# Minibinder mutations against a LOB domain-containing protein

The target is a LOB domain-containing protein from Mesangiospermae.

Target sequence: MIYGRCAACKNQRRRCPPDCIFFPYFPPNDPQRFAFVHRIYGGSNVGKKLQQLPHYVREEAANNLYLEAKCRIQDPVYGCVGIISKLYQQIHDTQIELAKIQTQIAFHKLQNPQFQAEKSNFNVESNLNSLPPQSNNSMGQFQWPSQATNWFN

Starting binder: RKLSPRERRRARRRAEANKLIAQLGGPGLGPDQTPAEAFVAVVESLRAEPGDSPVTKLKKKMLLAILIALMMDEDVQ

The predicted pose of the binder on its target:
Amino acid sequence: MIYGRCAACKNQRRRCPPDCIFFPYFPPNDPQRFAFVHRIYGGSNVGKKLQQLPHYVREEAANNLYLEAKCRIQDPVYGCVGIISKLYQQIHDTQIELAKIQTQIAFHKLQNPQFQAEKSNFNVESNLNSLPPQSNNSMGQFQWPSQATNWFN
Amino acid sequence: RKLSPRERRRARRRAEANKLIAQLGGPGLGPDQTPAEAFVAVVESLRAEPGDSPVTKLKKKMLLAILIALMMDEDVQ
């Protein structure tokens, strides 16, 4: 059986140890995945952070480390936080505008019932009905898990 | 004693992250809380998720990204 090295150990010119922290998350068929996190944070720092976390969350952590490294190319100061902030603002603004349009459509339907047949064929609400109403209360139904509630004050 | 430019940038990044966390429906991280502990909790919430809407799942995935960014930012210190 021929055993391949992970992208991290290949980059460092050594074989994977038996408990290689990188092997499950940085496969050799995707070398850019390790290249980005290595360039931004260094392999030692990434390995230390993964070891800090329980085994069962490490895949999610590695995926998000890769995402953060990519985001720092676009926004070196804020990284992913900056990009998500901009996207959330765009989603929020679009939802406000959609709510205004939906209100205008509902008003016209009450005054012009024949428009209801034509406008219902253009059903924008069904395309967005899975989004929480941003113009209402916050999504107060989202509850942190019990472990998380101990650190939210 | 005055904060260095690096310390001011770090504080601004943490404040922006807490603002995003609040916008996603969660309270901000307090001074005694680590991003790593919060990250674990959000992963567990996603996996226990049969009742979560697609939007709630997306917001939780955005929280994961924010918490990893904070975790890496605190180690630069």

All structures and effects described here are predictions from a structural model and have not been verified by measurement.

## R13N/R47Q/I68R

Taken together, R13N/R47Q/I68R appeared to strongly disfavor predicted binding. In the binder, Arg13 (helix 1) had lain against target Tyr78, Arg47 (helix 2) had formed a salt bridge with target Glu60, and Ile68 (helix 3) had nestled against target Ala61, Asn64 and Leu65. The mutant could not be placed reliably, and no single mutation could be blamed.

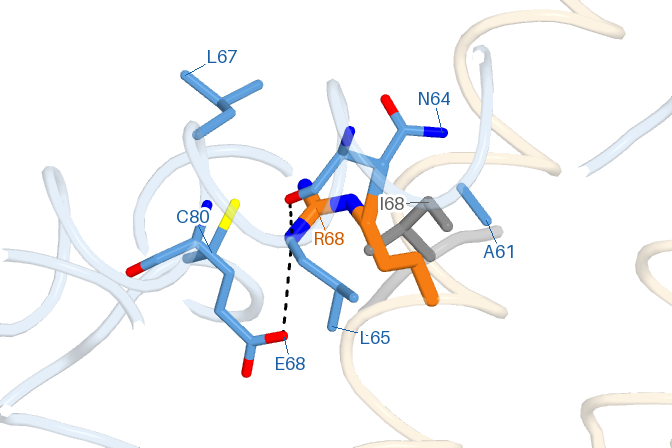
I68R near target Ala61, Asn64 and Leu65, with the old side chain gray, the new one orange and target residues blue. The close-ups each come from a single predicted structure, whose polar contacts are dashed; the text goes by what most predictions agree on, which may be fewer bonds.

## R12Y/I66V/A69R

The modeled complex suggested that R12Y/I66V/A69R left binding about unchanged. Binder position 12 lost its hydrogen bond to target Tyr78, and position 66 lost target Ile84. Binder Arg69 hydrogen-bonded to the target's Tyr78 backbone but approached its like-charged Arg72. Gains and losses may have canceled, and the starting binder remained the baseline.

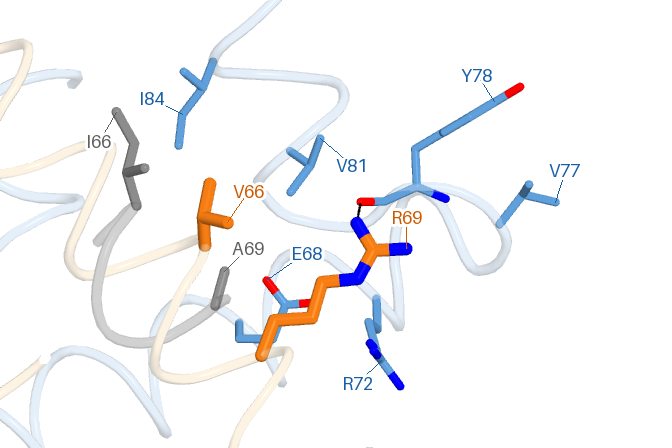
A69R and I66V near target Glu68, Arg72, Tyr78 and Ile84.

## G28L/K59F/K61T

With G28L/K59F/K61T, the complex was predicted to form far less readily. No dependable pose emerged, although the original residues had made little target contact. Replacing a loop glycine may have strained the binder's backbone, but the mutations were not separated.

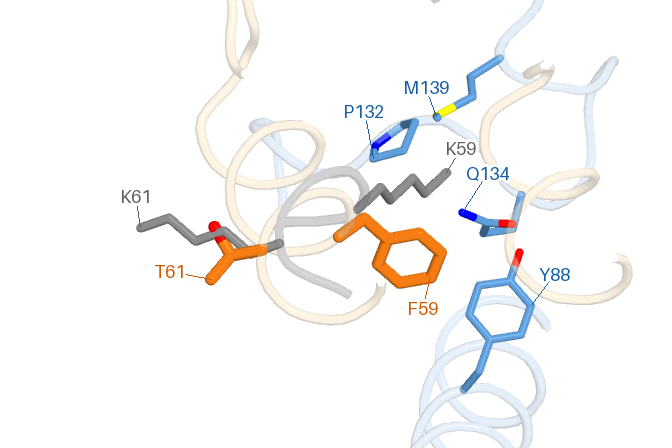
K59F and K61T, overlaid on the earlier pose, near target Tyr88, Pro132, Gln134 and Met139.

## K2R/A36M/V43N

Applied to the baseline, K2R/A36M/V43N favored binding in the model. On binder helix 2, the longer Met36 settled against target Gln52 and Leu53, which alanine had only grazed. Binder Asn43 kept target Val57 but lost Glu60, and position 2 stayed off the interface. Added packing was a plausible cause, though no mutation was isolated. This design became the baseline.

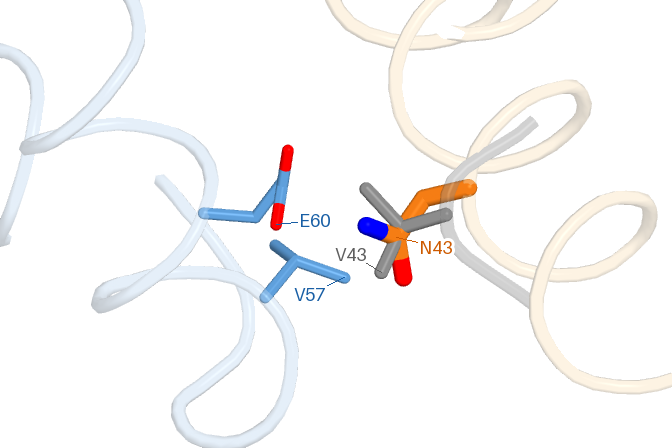
V43N beside target Val57 and Glu60, with the old binder overlaid on the new pose.

## L24K

On its own, L24K appeared to disfavor predicted binding. Leucine at this helix 1 position had only brushed target Ile84, and lysine only brushed target Trp151. However, the binder shifted and its Leu20 lost target Val81 and Ile84, suggesting an indirect cost.

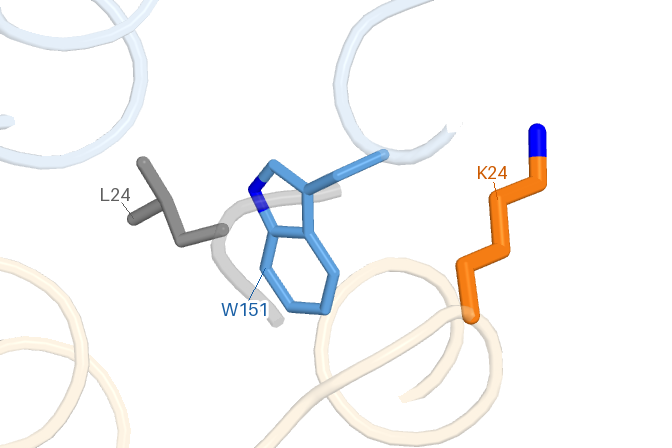
L24K near target Trp151, with the old binder overlaid on the new pose.

## L20K

The model suggested that L20K greatly loosened binding. Leu20, on binder helix 1, had covered target Val81 and Ile84, whereas lysine found no stable partner. The pose moved and binder Ile66 also lost target Ile84. This hydrophobic patch probably could not accommodate a charge.

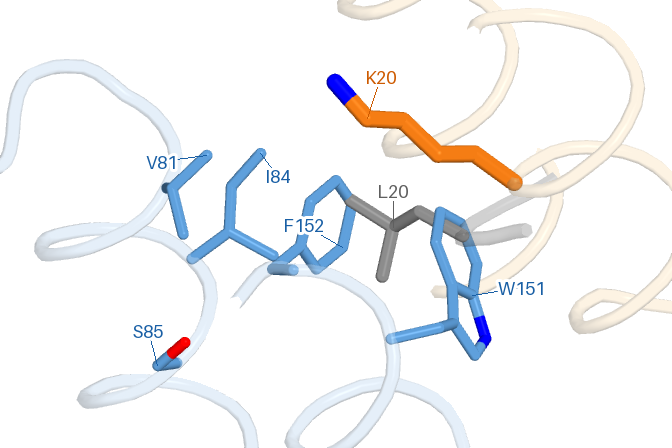
L20K near target Val81, Ile84 and Ser85.

## R13K

After R13K, the complex was expected to form about as readily. In the baseline, binder Arg13 only skimmed target Val77 and Tyr78. Lysine rested on target Tyr78 and Val81 and formed a salt bridge with Glu68, but repulsion from target Arg72 may have offset these gains. The mutation was not retained.

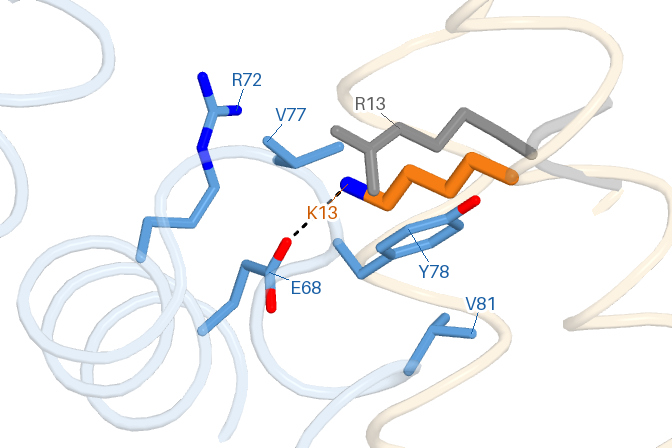
R13K near target Glu68, Arg72, Tyr78 and Val81, with the old binder overlaid on the new pose.

## F39D

Applied to the baseline, F39D disfavored modeled binding. The ring of Phe39, on binder helix 2, had spanned target Val57, Glu60 and Ala61. Aspartate held none of them, probably because it was too short and carried the same charge as Glu60.

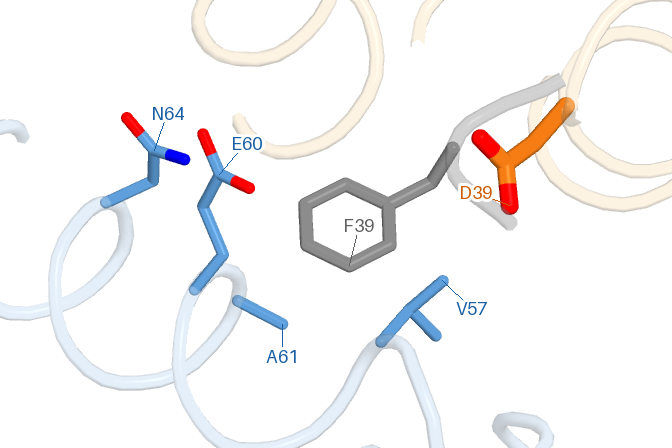
F39D near target Val57, Glu60 and Ala61.

## K59R

Taken alone, K59R appeared neutral for predicted binding. Lysine on binder helix 3 had scarcely reached target Gln141 and Trp144, and arginine made no lasting contact. This peripheral, charge-preserving swap was not kept.

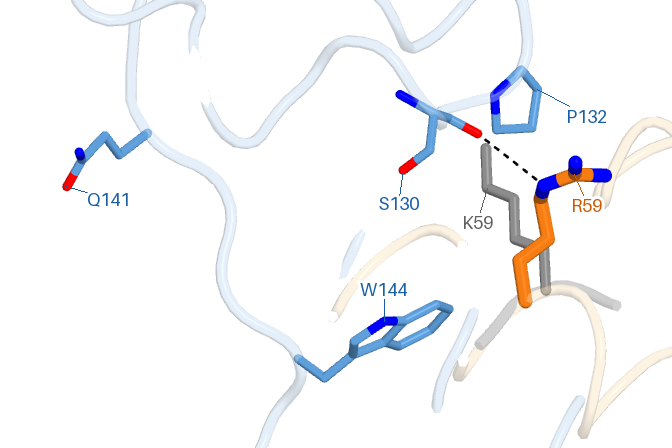
K59R near target Gln141 and Trp144.

## I68K

The model indicated that I68K severely loosened binding. Binder Ile68 had fitted against Ala61, Asn64 and Leu65 on a target helix, and with lysine no credible pose remained. Burying a charge there was probably costly, which could also account for the earlier design containing I68R.

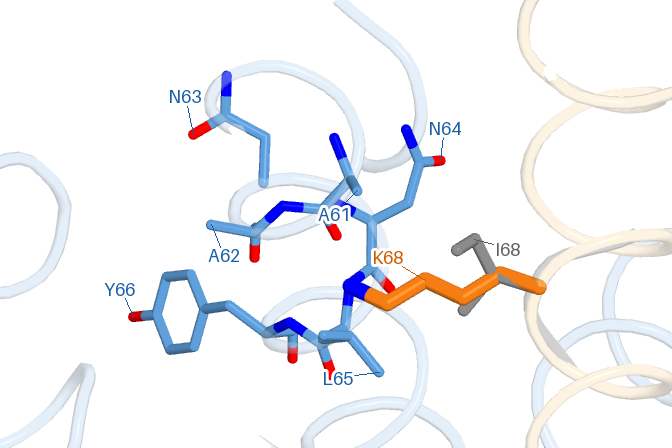
I68K, overlaid on the earlier pose, near target Ala61, Asn64 and Leu65.

## R13M

With R13M, the complex was predicted to form about as readily. Methionine leaned on target Val81 in place of arginine's faint contacts, while binder Leu20 lost target Val81 and Ile84 as the pose moved. Position 13 evidently did not need a charge. The baseline stood.

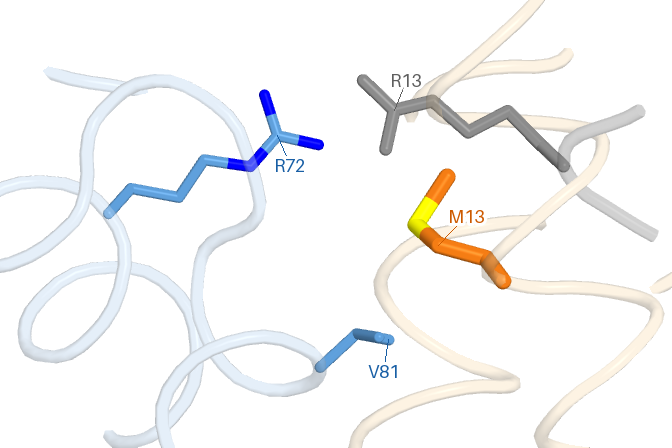
R13M near target Arg72 and Val81, with the old binder overlaid on the new pose.

## R13K/Q23D/F39L

Applied together, R13K/Q23D/F39L disfavored predicted binding. Binder Lys13 again paired with target Glu68, and Asp23 preserved glutamine's contact with target Tyr88, adding a backbone hydrogen bond. Binder Leu39 exchanged target Val57, Glu60 and Ala61 for Leu53. Since R13K alone had been neutral, the other mutations were the likelier cause.

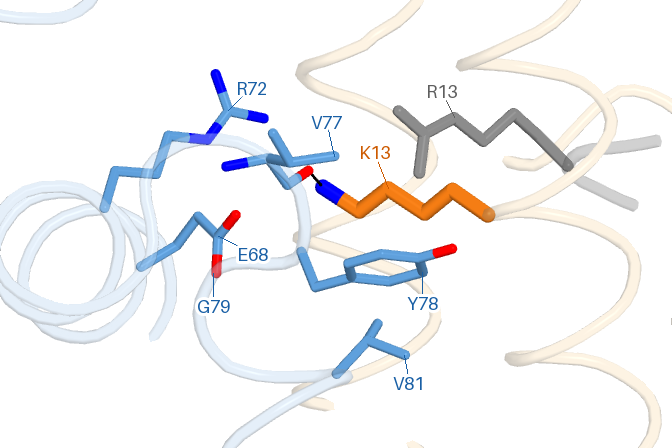
R13K near target Glu68, Arg72, Val77, Tyr78 and Val81.

## M62V

By itself, M62V appeared binding-neutral in the model. Met62, on binder helix 3, had touched target Ile84 and Phe152, while valine kept only Ile84. The Phe152 contact thus seemed dispensable, but the mutation was not carried forward.

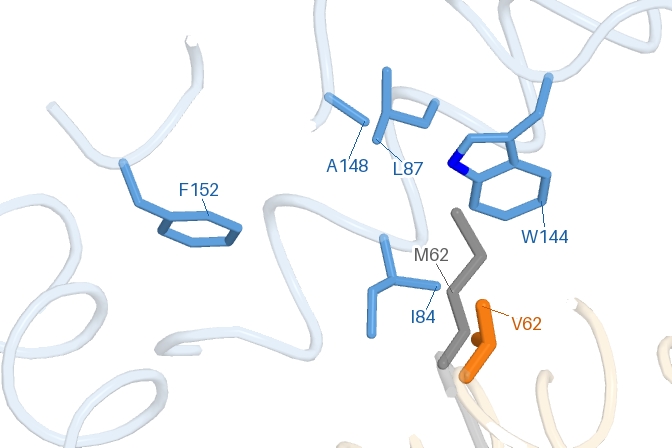
M62V near target Ile84, Leu87 and Phe152.

## L20E

The modeled complex suggested that L20E loosened binding. Glutamate only grazed target Val81 and gave up leucine's hold on target Ile84. The predicted loss was smaller than with lysine, but both charges were unfavorable, pointing to a need for nonpolar packing at binder position 20.

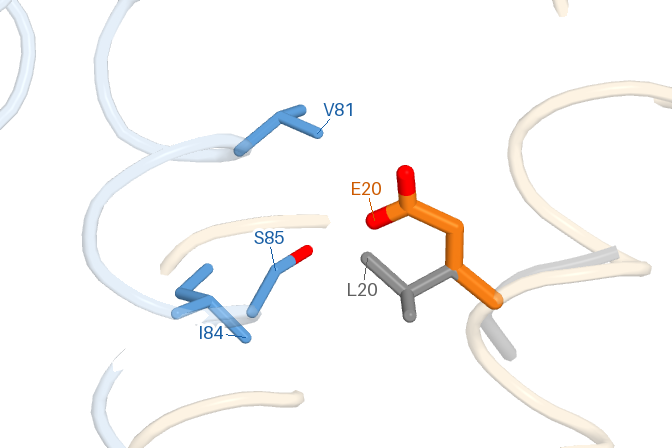
L20E near target Val81, Ile84 and Ser85.

## M62I

After M62I, the complex was expected to form less readily. Like valine, isoleucine kept target Ile84 and lost Phe152, so its own contacts did not explain the difference. Here binder Ile66 also lost target Ile84 in the shifted pose, which may have mattered.

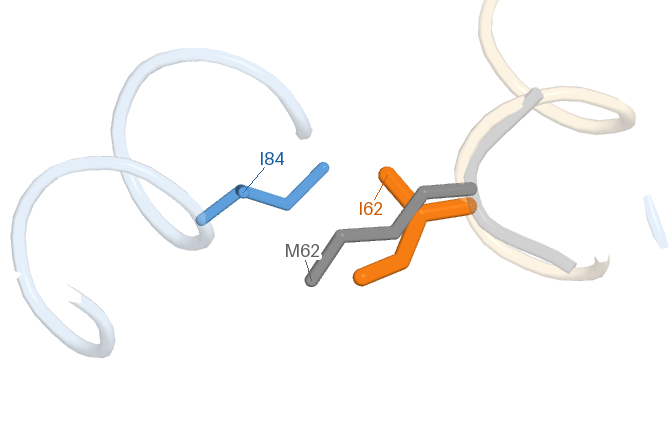
M62I beside target Ile84, with the old binder overlaid on the new pose.

## Q23P

Applied to the baseline, Q23P disfavored computed binding. Binder Gln23 had rested on target Tyr88, whereas proline had no steady partner, and binder Leu20 lost target Ile84. Proline lacks a backbone amide hydrogen and may have distorted helix 1.

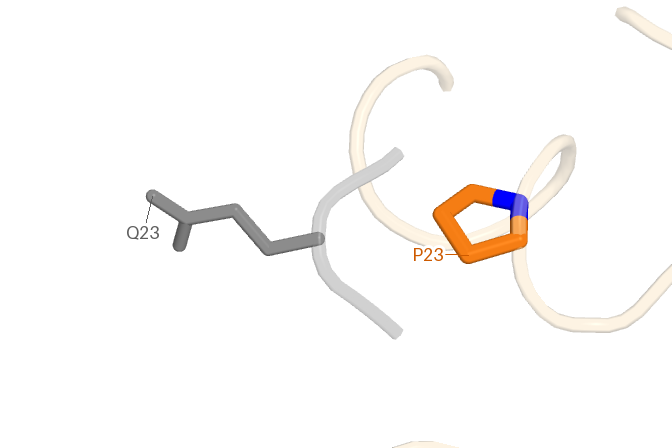
Q23P, with the old binder overlaid on the new pose and no target residue close enough to be drawn.

## F39L

Taken alone, F39L appeared to disfavor predicted binding. Leucine again met target Leu53 instead of Val57, Glu60 and Ala61, so it could account for the loss seen with R13K/Q23D/F39L. With aspartate also unfavorable, the site seemed to need phenylalanine's broad ring as well as its hydrophobicity.

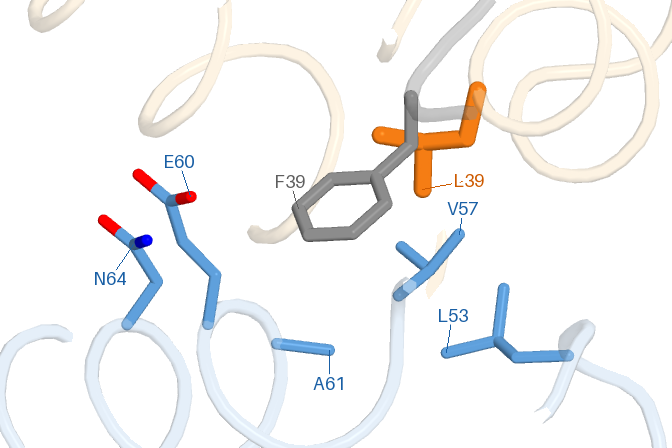
F39L near target Leu53, Val57, Glu60 and Ala61.

## A65L

The modeled complex suggested that A65L tightened binding. Ala65, on binder helix 3, had touched target Cys80 and Phe152 and made a backbone hydrogen bond to Asn64. Leucine lost that bond and Phe152 but nestled among target Asn64, Leu67, Glu68, Cys80 and Ile84. It probably filled space between two target helices that alanine had left open. This design became the baseline.

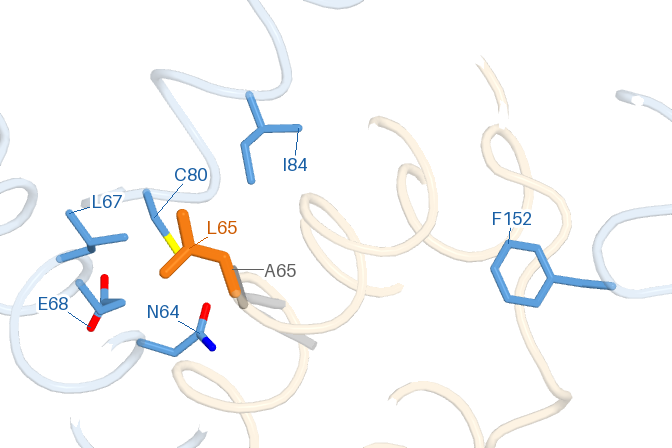
A65L among target Asn64, Leu67, Glu68, Cys80 and Ile84.

## M71Y

With M71Y, the complex was predicted to form about as readily. Met71, on binder helix 3, had lain along target Lys49. Tyrosine kept that contact, reached target Leu53 and added hydrogen bonds to Lys49 and Gln52. However, binder Met36 lost target Lys49 and Gln52, so one contributor may simply have displaced another. The mutation was not kept.

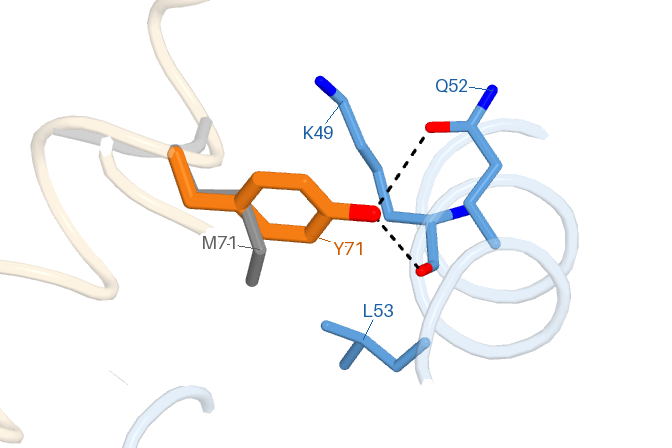
M71Y near target Lys49, Gln52 and Leu53.

## The best design

The best predicted binder carried K2R/A36M/V43N/A65L and had a confidently modeled interface.

Final sequence: RRLSPRERRRARRRAEANKLIAQLGGPGLGPDQTPMEAFVAVNESLRAEPGDSPVTKLKKKMLLLILIALMMDEDVQ

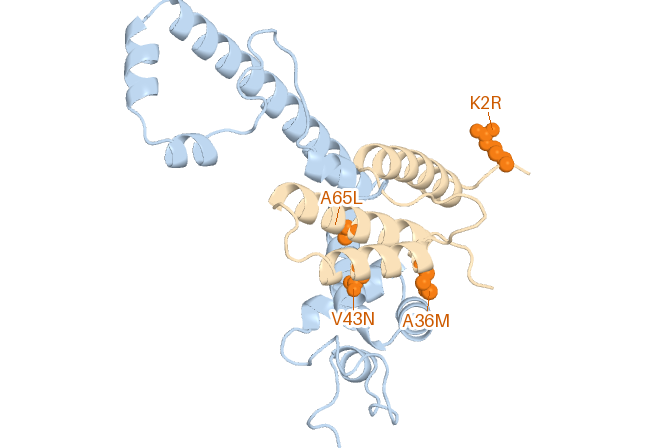
The whole final complex, with the target pale blue, the binder pale orange and side chains that differ from the start as orange spheres.

## What this target wants from a binder

The predictions favored nonpolar side chains at four binder positions: Leu20 over target Val81 and Ile84, Phe39 across target Val57, Glu60 and Ala61, Leu65 between target Leu67, Cys80 and Ile84, and Ile68 against target Ala61, Asn64 and Leu65. Binder Met36, beside target Gln52 and Leu53, may also have helped, although it was never tested alone.

They disfavored either charge at binder position 20, lysine at 24 or 68, aspartate or leucine at 39, proline at 23 and isoleucine at 62. Binder positions 13, 59 and 71 tolerated the single mutations tried, but new salt bridges or hydrogen bonds at 13 and 71 brought no clear predicted gain. Overall, the model favored preserving the hydrophobic anchors and filling the space beside them with nonpolar side chains.